# Side-chain swaps in a minibinder for a polypeptide N-acetylgalactosaminyltransferase

The target is a polypeptide N-acetylgalactosaminyltransferase from *Haplochromis burtoni*.

Target sequence: MVDIGDVSQRKELRETLKCKPFKWYLENVYTSLSTWDNMLGYGVLRNDLLKSHCVDQGSVPGNIPILHECHFQQPQHCYYNTDGEIIIGGIASHNYNSDRCLVDPGSGSSPTLQDCPLAKTNELHMHWDFKQGQAIINKATNRCLEIVQGANFYYELIIQQCSGQSWRIEHLVTSF

Starting binder: SNEPLTPKQIDIIERVFFFINGYDPEKMKDKFEDFVKEKSGKEVEDLTKDEFLDYLEEFYDEIQ

Modelled complex:
């Protein structure tokens, strides 16, 4: 039986959730959250150069994150932890049935989103040095997550040599 | 296990749960903790895990 992509998985998951008590849903969210004792920040992730836009998981299906006008829904939910991982598109996303981590492929200007466990197993460049109000720097490549203005007033989310751009995540678990 | 949640676990679960569901996490955390105190006479850190989840569900149902 061939899974025809994210549409089939979302539809099946939606039907399953419809039939289960709300407590079951909370317990599944809680299980996810209990593995995140190392969380440093969560919420929408914004660049100081363009505060109206948020990092977004992008097209479904797809693995290219984008910069999109902020709507604060699950595609724009980001998390950062003490391991240096940046999760984009929500915890255990219904679209992908896993957490997806920001990766610098090491070449080109396009970041990607990869399944976090798989990215870890494959030793992808998924670890970022980030402090509130400062640059987001890949620990392996020393390149920065940045934005650039493209055609027609669109801003692109890219990876490039650090130029001093700064980022803020909406909520800090600790007050730093 | 069904051990009581630690204060850090409670804080993170409350904040992230309300954030995921589209609410202001700081404001709703405070309202939820007031709800628990009113309903049970206990603080959230004195609840068992199952009690905490039951009250969170009850509170969520009321604010819909």
């Amino acid at each position: 039986m061939v899974d025809i992509g994210d549409v089939s998985q979302r539809k099946e998951l939606r039907e399953t959730l419809k039939c289960k008590p709300f407590k079951w849903y909370l317990e599944n969210v809680y299980t996810s959250l209990s593995t995140w004792d190392n969380m440093l920040g969560y919420g929408v992730l914004r660049n100081d150069l363009l505060k109206s836009h948020c990092v977004d998981q992008g097209s479904v299906p797809g693995n290219i994150p984008i910069l999109h006008e902020c709507h604060f829904q699950q595609p724009q939910h980001c998390y950062y932890n003490t391991d240096g991982e940046i999760i984009i598109g929500g915890i255990a996303s219904h679209n992908y049935n896993s957490d997806r981590c920001l990766v610098d492929p090491g070449s080109g200007s396009s970041p990607t989103l990869q399944d976090c466990p798989l990215a870890k197993t494959n030793e992808l460049h998924m670890h970022w040095d980030f402090k509130q109000g400062q640059a987001i720097i890949n620990k392996a490549t020393n390149r920065c997550l940045e934005i650039v203005q493209g055609a027609n007033f669109y801003y692109e989310l890219i990876i490039q040599q650090c130029s001093g751009q700064s980022w803020r995540i909406e909520h800090l678990v600790t007050s730093f | 296990s069904n051990e009581p949640l630690t204060p850090k676990q409670i804080d993170i679960i409350e904040r992230v749960f309300f954030f995921i569901n589209g609410y202001d996490p700081e404001k709703m955390k405070d309202k939820f903790e007031d709800f628990v105190k009113e309903k049970s006479g206990k603080e959230v850190e004195d609840l068992t895990k199952d009690e905490f989840l039951d009250y969170l569900e009850e509170f969520y149902d009321e604010i819909q």

All structures and binding changes here are computed predictions, untested by experiment.

## Design 1: F19Y+G22Y

In the starting binder, F19 on helix 1 rests against target Y42, G43, H77 and H171, while loop residue G22 has no lasting contact. Gain, loss or no change from making both tyrosine?

Prediction: A large gain, making this the current lead.

The binder shifts, and Y19 keeps the old contacts while adding a hydrogen bond to target E170. Y22 reaches target L13, R14, L17, Q73 and H77 and bonds to the Q74 backbone. Either the added hydroxyl or the new ring could be responsible.

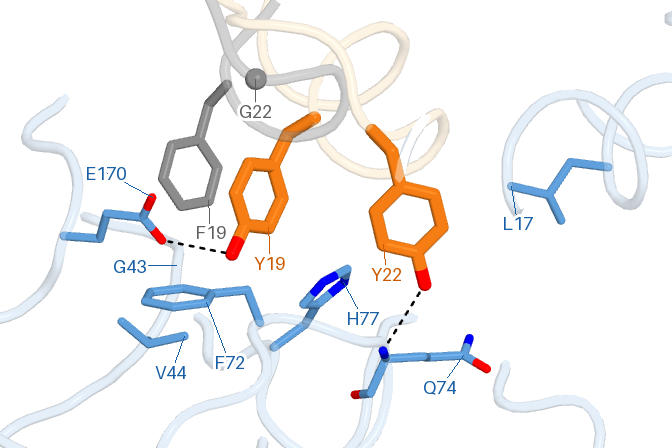
F19Y+G22Y near target Q74, H77 and E170, with old side chains gray, new ones orange and target residues blue. Each close-up shows one of several predicted models, with close polar atoms joined by dashes; some don't hold up in repeat predictions, and the text doesn't count them.

## Design 2: I12S+I20E+E57D+F59Y

Binder I12 touches target D37 and M39, I20 touches Y25 and V29, and E57 touches F22; F59 has no steady partner. Should we expect these swaps to leave binding intact, or change it?

Prediction: Change it, for the better. All four carry forward.

The pose moves again. E20 hydrogen-bonds to target Q74, H77, Y79 and the I91 backbone, and S12 to the W36 backbone. Binder D57 meets target F22 and L26, while Y59 stays free. Polar groups may be satisfying partners that isoleucine cannot, though no swap is isolated.

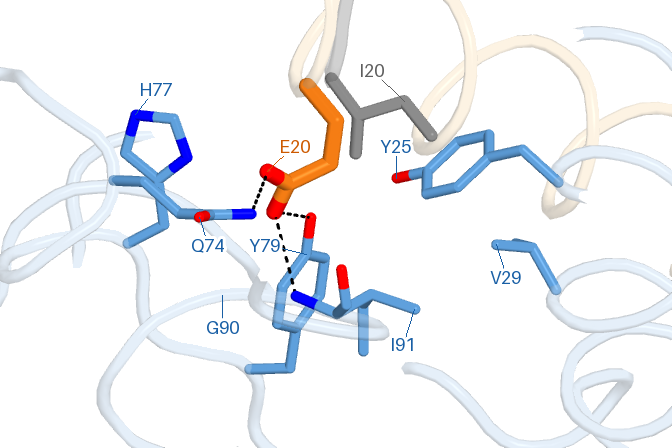
I20E among target Y25, V29, Q74, H77, Y79 and I91.

## Design 3: Q9N+D11E+L53Q+D54S

On helix 1, Q9 meets target D37 and D11 grazes V173. On helix 3, L53 touches target Y30 and D54 forms a salt bridge with K23. True or false: these swaps weaken binding.

Prediction: True, by a wide margin.

The binder cannot be placed reliably. Giving up a nonpolar contact and a charge pair together is one possible cause.

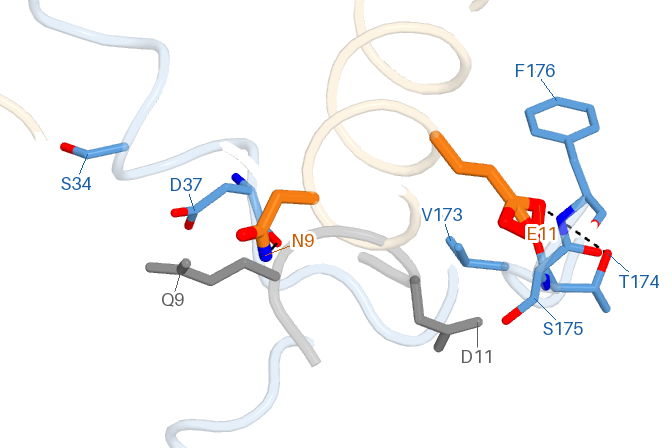
Q9N+D11E near target D37, V173 and T174.

## Design 4: Q9F

Back on the current lead, Q9 lies against target D37. Gain, loss or no change from phenylalanine?

Prediction: A loss.

F9 contacts target L33 instead, and binder E20 loses its bond to the target's I91 backbone. A polar amide probably suits the acidic neighbor better than a bulky ring does.

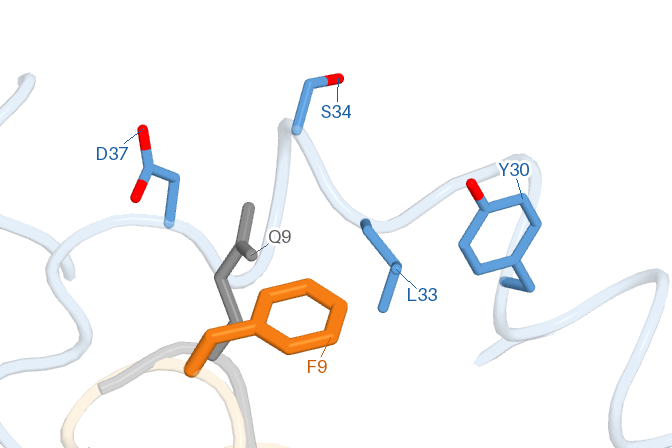
Q9F beside target L33 and D37.

## Design 5: S12R

Binder S12 sits against target W36 and hydrogen-bonds to its backbone. Will arginine leave binding intact, or change it?

Prediction: Change it, for the worse.

R12 keeps that bond, adds another to the target's M39 backbone and reaches V173. However, binder R15, a helical turn away, loses its contact with target M39 and its bond to Y42. Crowding or repulsion between the arginines may outweigh the additions.

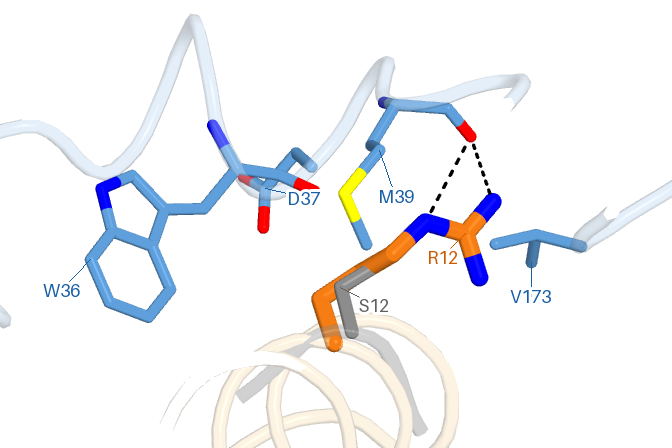
S12R with target W36, M39 and V173.

## Design 6: L5I+F17Q+Y19M+Y60Q

Binder F17 leans on target F22 and L26, Y60 on F22, and Y19 on Y42, G43, H77 and Y79. Loop residue L5 has no regular contact. True or false: this combination makes a weaker binder.

Prediction: True, much weaker.

No trustworthy bound structure emerges. Removing three aromatic rings likely strips away important packing, but their individual roles cannot be separated.

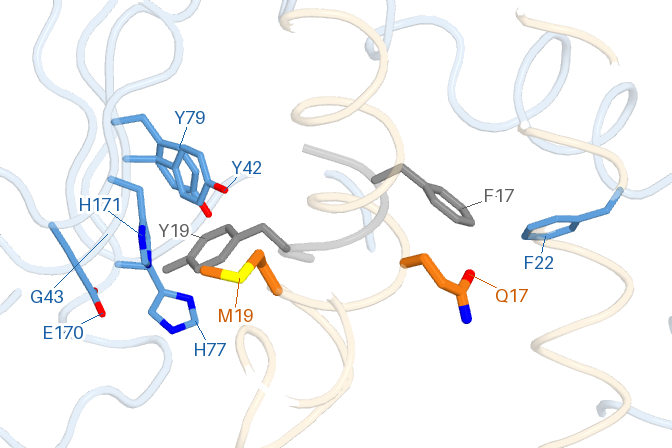
F17Q+Y19M near target F22, Y42 and H77.

## Design 7: I13K+K49R

I13 on helix 1 touches target Y30, while K49 on helix 3 is outside the interface. Gain, loss or no change from this pair?

Prediction: A large loss.

The binder's position becomes uncertain. Putting a charge into a hydrophobic contact is the likelier culprit, although K49R is not tested separately.

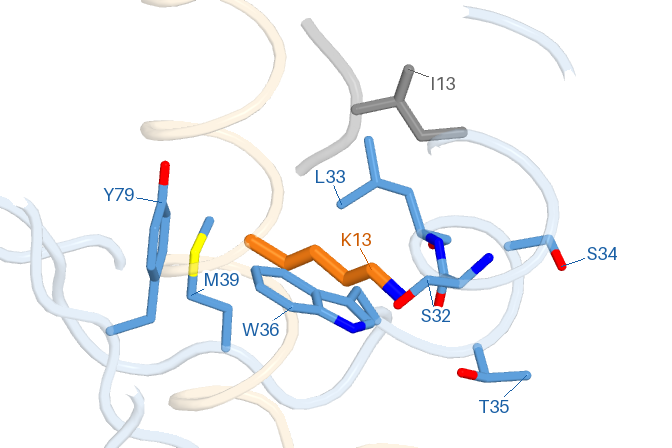
I13K laid onto the earlier design's pose, near target L33, W36 and M39.

## Design 8: R15E

R15 on helix 1 contacts target M39 and Y42, hydrogen-bonding to the latter. Should reversing its charge preserve binding, or change it?

Prediction: Change it, greatly for the worse.

E15 still touches and bonds to target Y42, losing only M39. That hardly explains so large a drop; perhaps negative charge is poorly tolerated here.

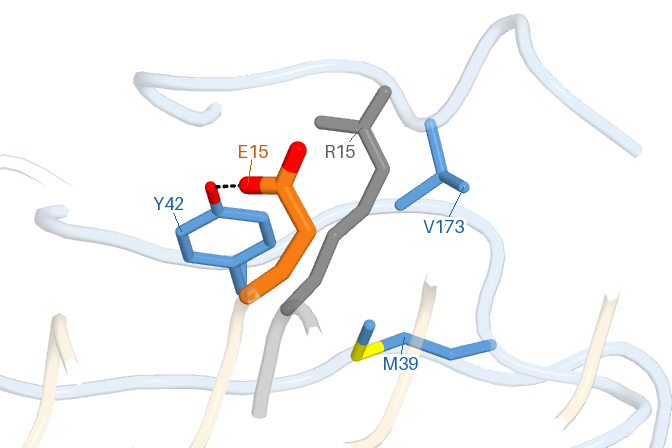
R15E beside target M39, Y42 and V173.

## Design 9: L53V+D54N

Binder L53 rests on target Y30, and D54 pairs with target K23. True or false: shrinking one and neutralizing the other weakens binding.

Prediction: False; binding barely shifts. The current lead stays.

V53 meets target L26 and E27, N54 hydrogen-bonds to K23, and binder F17 picks up target Y30. These replacements seem to compensate, suggesting the salt bridge is not essential.

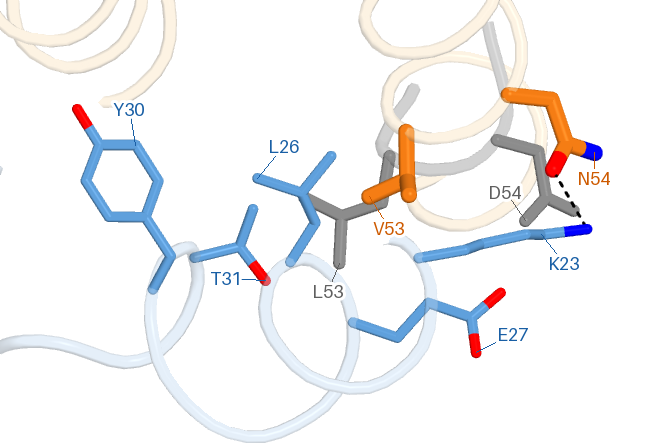
L53V+D54N with target K23, L26, E27 and Y30.

## Design 10: Y22D

The binder's loop residue Y22 lies against target Q73 and H77 and bonds to the Q74 backbone. Gain, loss or no change from aspartate?

Prediction: A loss.

D22 only brushes target Q73. It probably lacks the reach and broad surface that tyrosine offers.

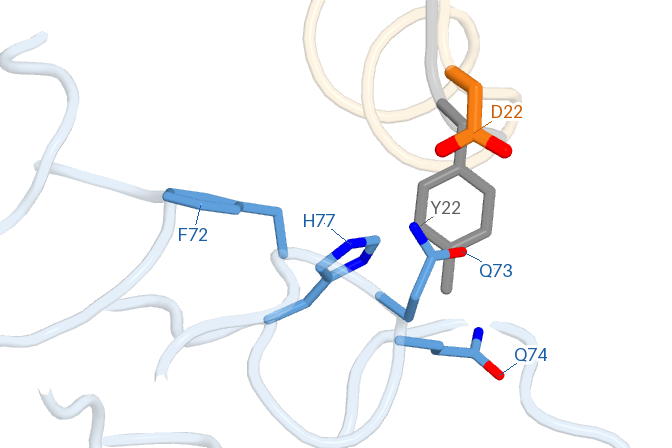
Y22D near target Q73, Q74 and H77.

## Design 11: S12H+V16T+Y19F+E20R

Along helix 1, S12 bonds to target W36, and V16 nestles among L33, W36, M39, Y79 and I91. Binder Y19 covers the target's Y42 patch, while E20 bonds to Q74, H77, Y79 and I91. Should we expect binding to hold steady, or change?

Prediction: It changes, much for the worse.

There is no dependable pose to inspect. Plausibly, threonine is too polar for the hydrophobic cluster, and arginine cannot accept hydrogen bonds as glutamate does.

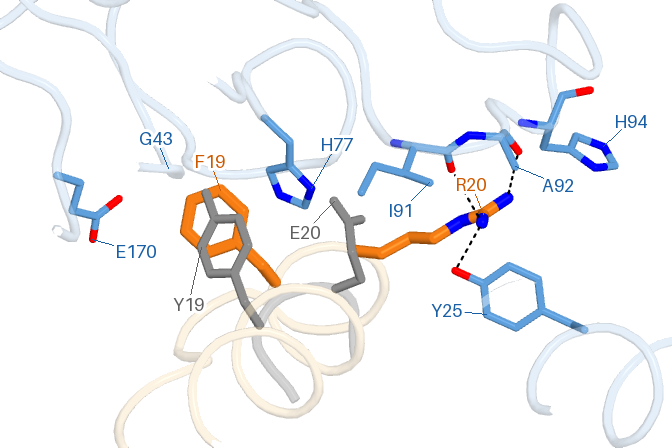
Y19F+E20R near target H77, I91 and E170.

## Design 12: L53F+Q64Y

Binder L53 touches target Y30, and the terminal Q64 has no stable partner. True or false: adding these rings weakens binding.

Prediction: True, and substantially.

F53 meets target K23, L26 and E27, while Y64 bonds to the backbone of target R10 and K11. The binder shifts, and its R15 loses the bond to target Y42. The added bulk may force a poorer overall fit, though the contacts alone do not explain the drop.

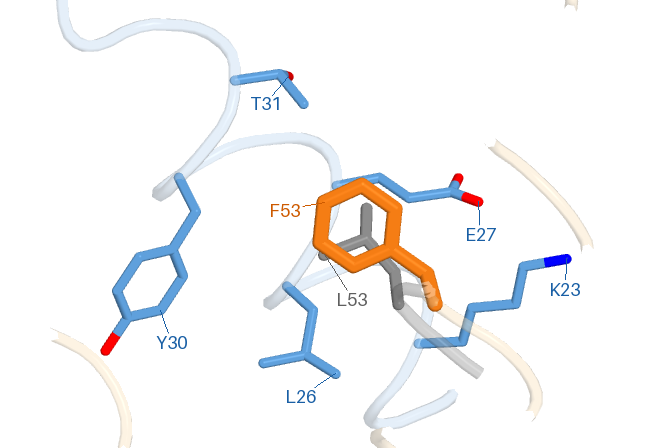
L53F among target K23, L26, E27 and Y30.

## Design 13: R15L

The current lead's R15 touches target M39 and hydrogen-bonds to Y42. Gain, loss or no change from leucine?

Prediction: A gain. This becomes the current lead.

L15 settles against target Y42 and H171. As the pose adjusts, binder K8, Q9 and S12 gain target V173, L33 and M39 respectively, while V16 and E20 release target Y79. Since arginine and glutamate both bond to Y42 yet fare worse, this aromatic patch seems to prefer an uncharged, nonpolar partner.

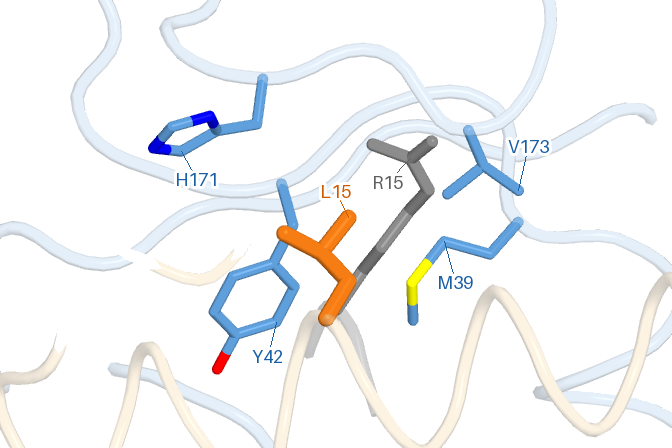
R15L with target M39, Y42 and H171.

## Design 14: E62G

E62, near the end of helix 3, makes no lasting target contact. Will glycine leave binding intact, or change it?

Prediction: Leave it essentially intact. The swap is not kept.

G62 is equally uninvolved, which likely explains the tolerance. Binder Y19 loses a bond to the target's V44 backbone at no evident cost.

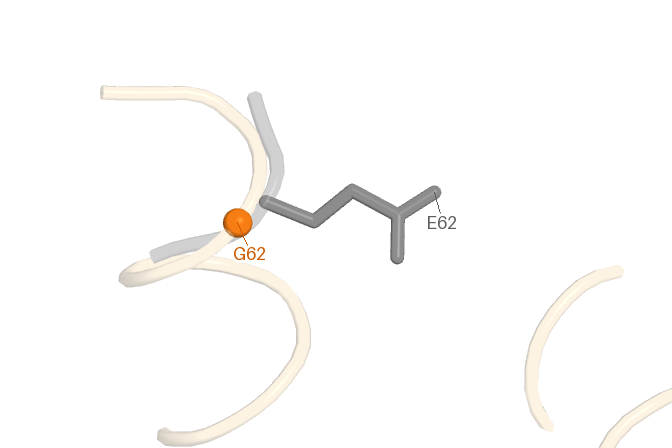
E62G, with no target residue close enough to draw.

## Design 15: K8A+D11G+P25A+L53I

Binder K8 hydrogen-bonds to target T174 and the backbone of D37 and M39. Binder D11 skims target V173, P25 on helix 2 touches H171, and L53 now meets K23 and L26. True or false: these swaps make a weaker binder.

Prediction: True, it becomes weaker.

In a shifted pose, A8 just grazes target W36, G11 has no steady partner, A25 meets target Y42, and I53 keeps leucine's contacts. Losing lysine's bonds may matter, as may glycine's tendency to loosen helices.

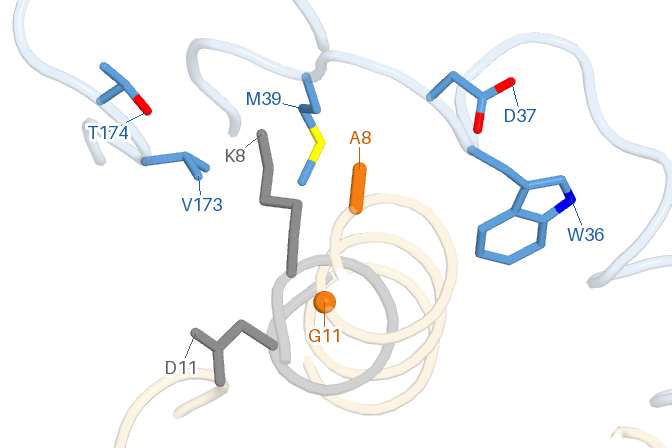
K8A+D11G near target D37, M39, V173 and T174.

## Design 16: Q9S+E20N+N21Q+L53F

Binder Q9 contacts target L33, W36 and D37, E20 bonds to Y42 and H77, and L53 touches K23 and L26. N21 has no regular partner. Gain, loss or no change from swapping all four?

Prediction: A large loss.

The binding geometry is unresolved. Shorter side chains at 9 and 20 may miss their partners, and L53F also appears in the poorly performing design 12, but no single swap can be blamed.

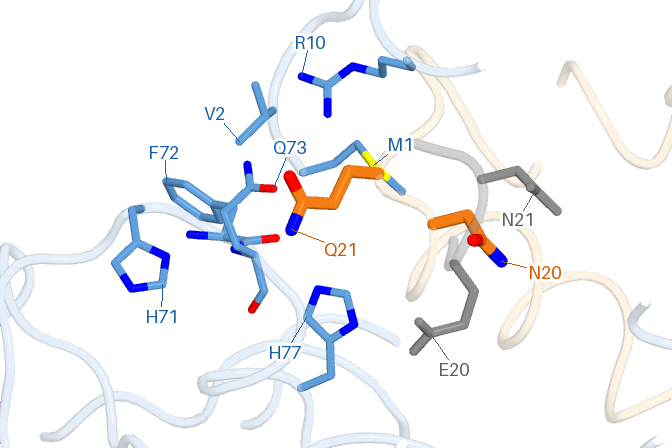
E20N+N21Q laid onto the earlier design's pose, near target F72, Q73 and H77.

## The final design: I12S+R15L+F19Y+I20E+G22Y+E57D+F59Y

Design 13 is the best overall, adding R15L to the swaps from designs 1 and 2. It has a confidently modelled interface and is predicted to bind far better than the start.

Final binder: SNEPLTPKQIDSIELVFFYENYYDPEKMKDKFEDFVKEKSGKEVEDLTKDEFLDYLDEYYDEIQ

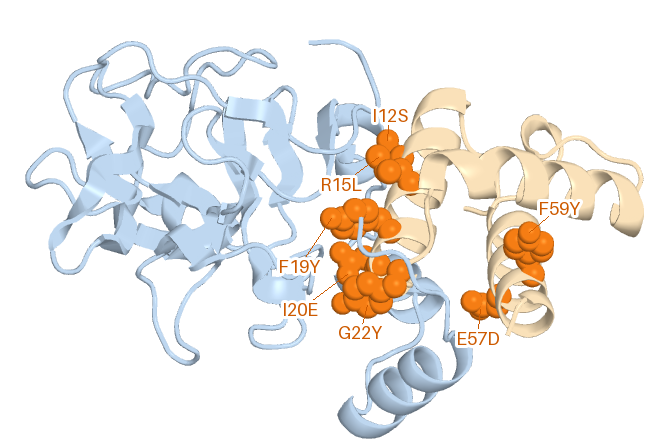
The final complex, with the target pale blue, the binder pale orange and side chains that differ from the start as orange spheres.

## What this target wants

The predictions favor an interface carried by binder helix 1 and the following loop. Its center is hydrophobic: I13, V16 and F17 together cover target F22, W36, M39 and I91, while L15 meets Y42 and H171. Tyrosines at binder positions 19 and 22 combine ring packing around target H77 with hydrogen bonds.

Polar side chains complete the fit. Binder K8, Q9 and a small S12 bond to the target stretch from W36 to M39, and E20 bonds to target Y42 and H77. On helix 3, L53 and D54 support the interface around target K23 and tolerate modest changes.

Single swaps argue against glutamate at binder position 15, phenylalanine at 9, arginine at 12 and aspartate at 22. Combined swaps warn, less specifically, against charging position 13, enlarging 53, or removing the interface's aromatic rings and hydrogen-bonding side chains. Extra contacts alone do not ensure stronger predicted binding.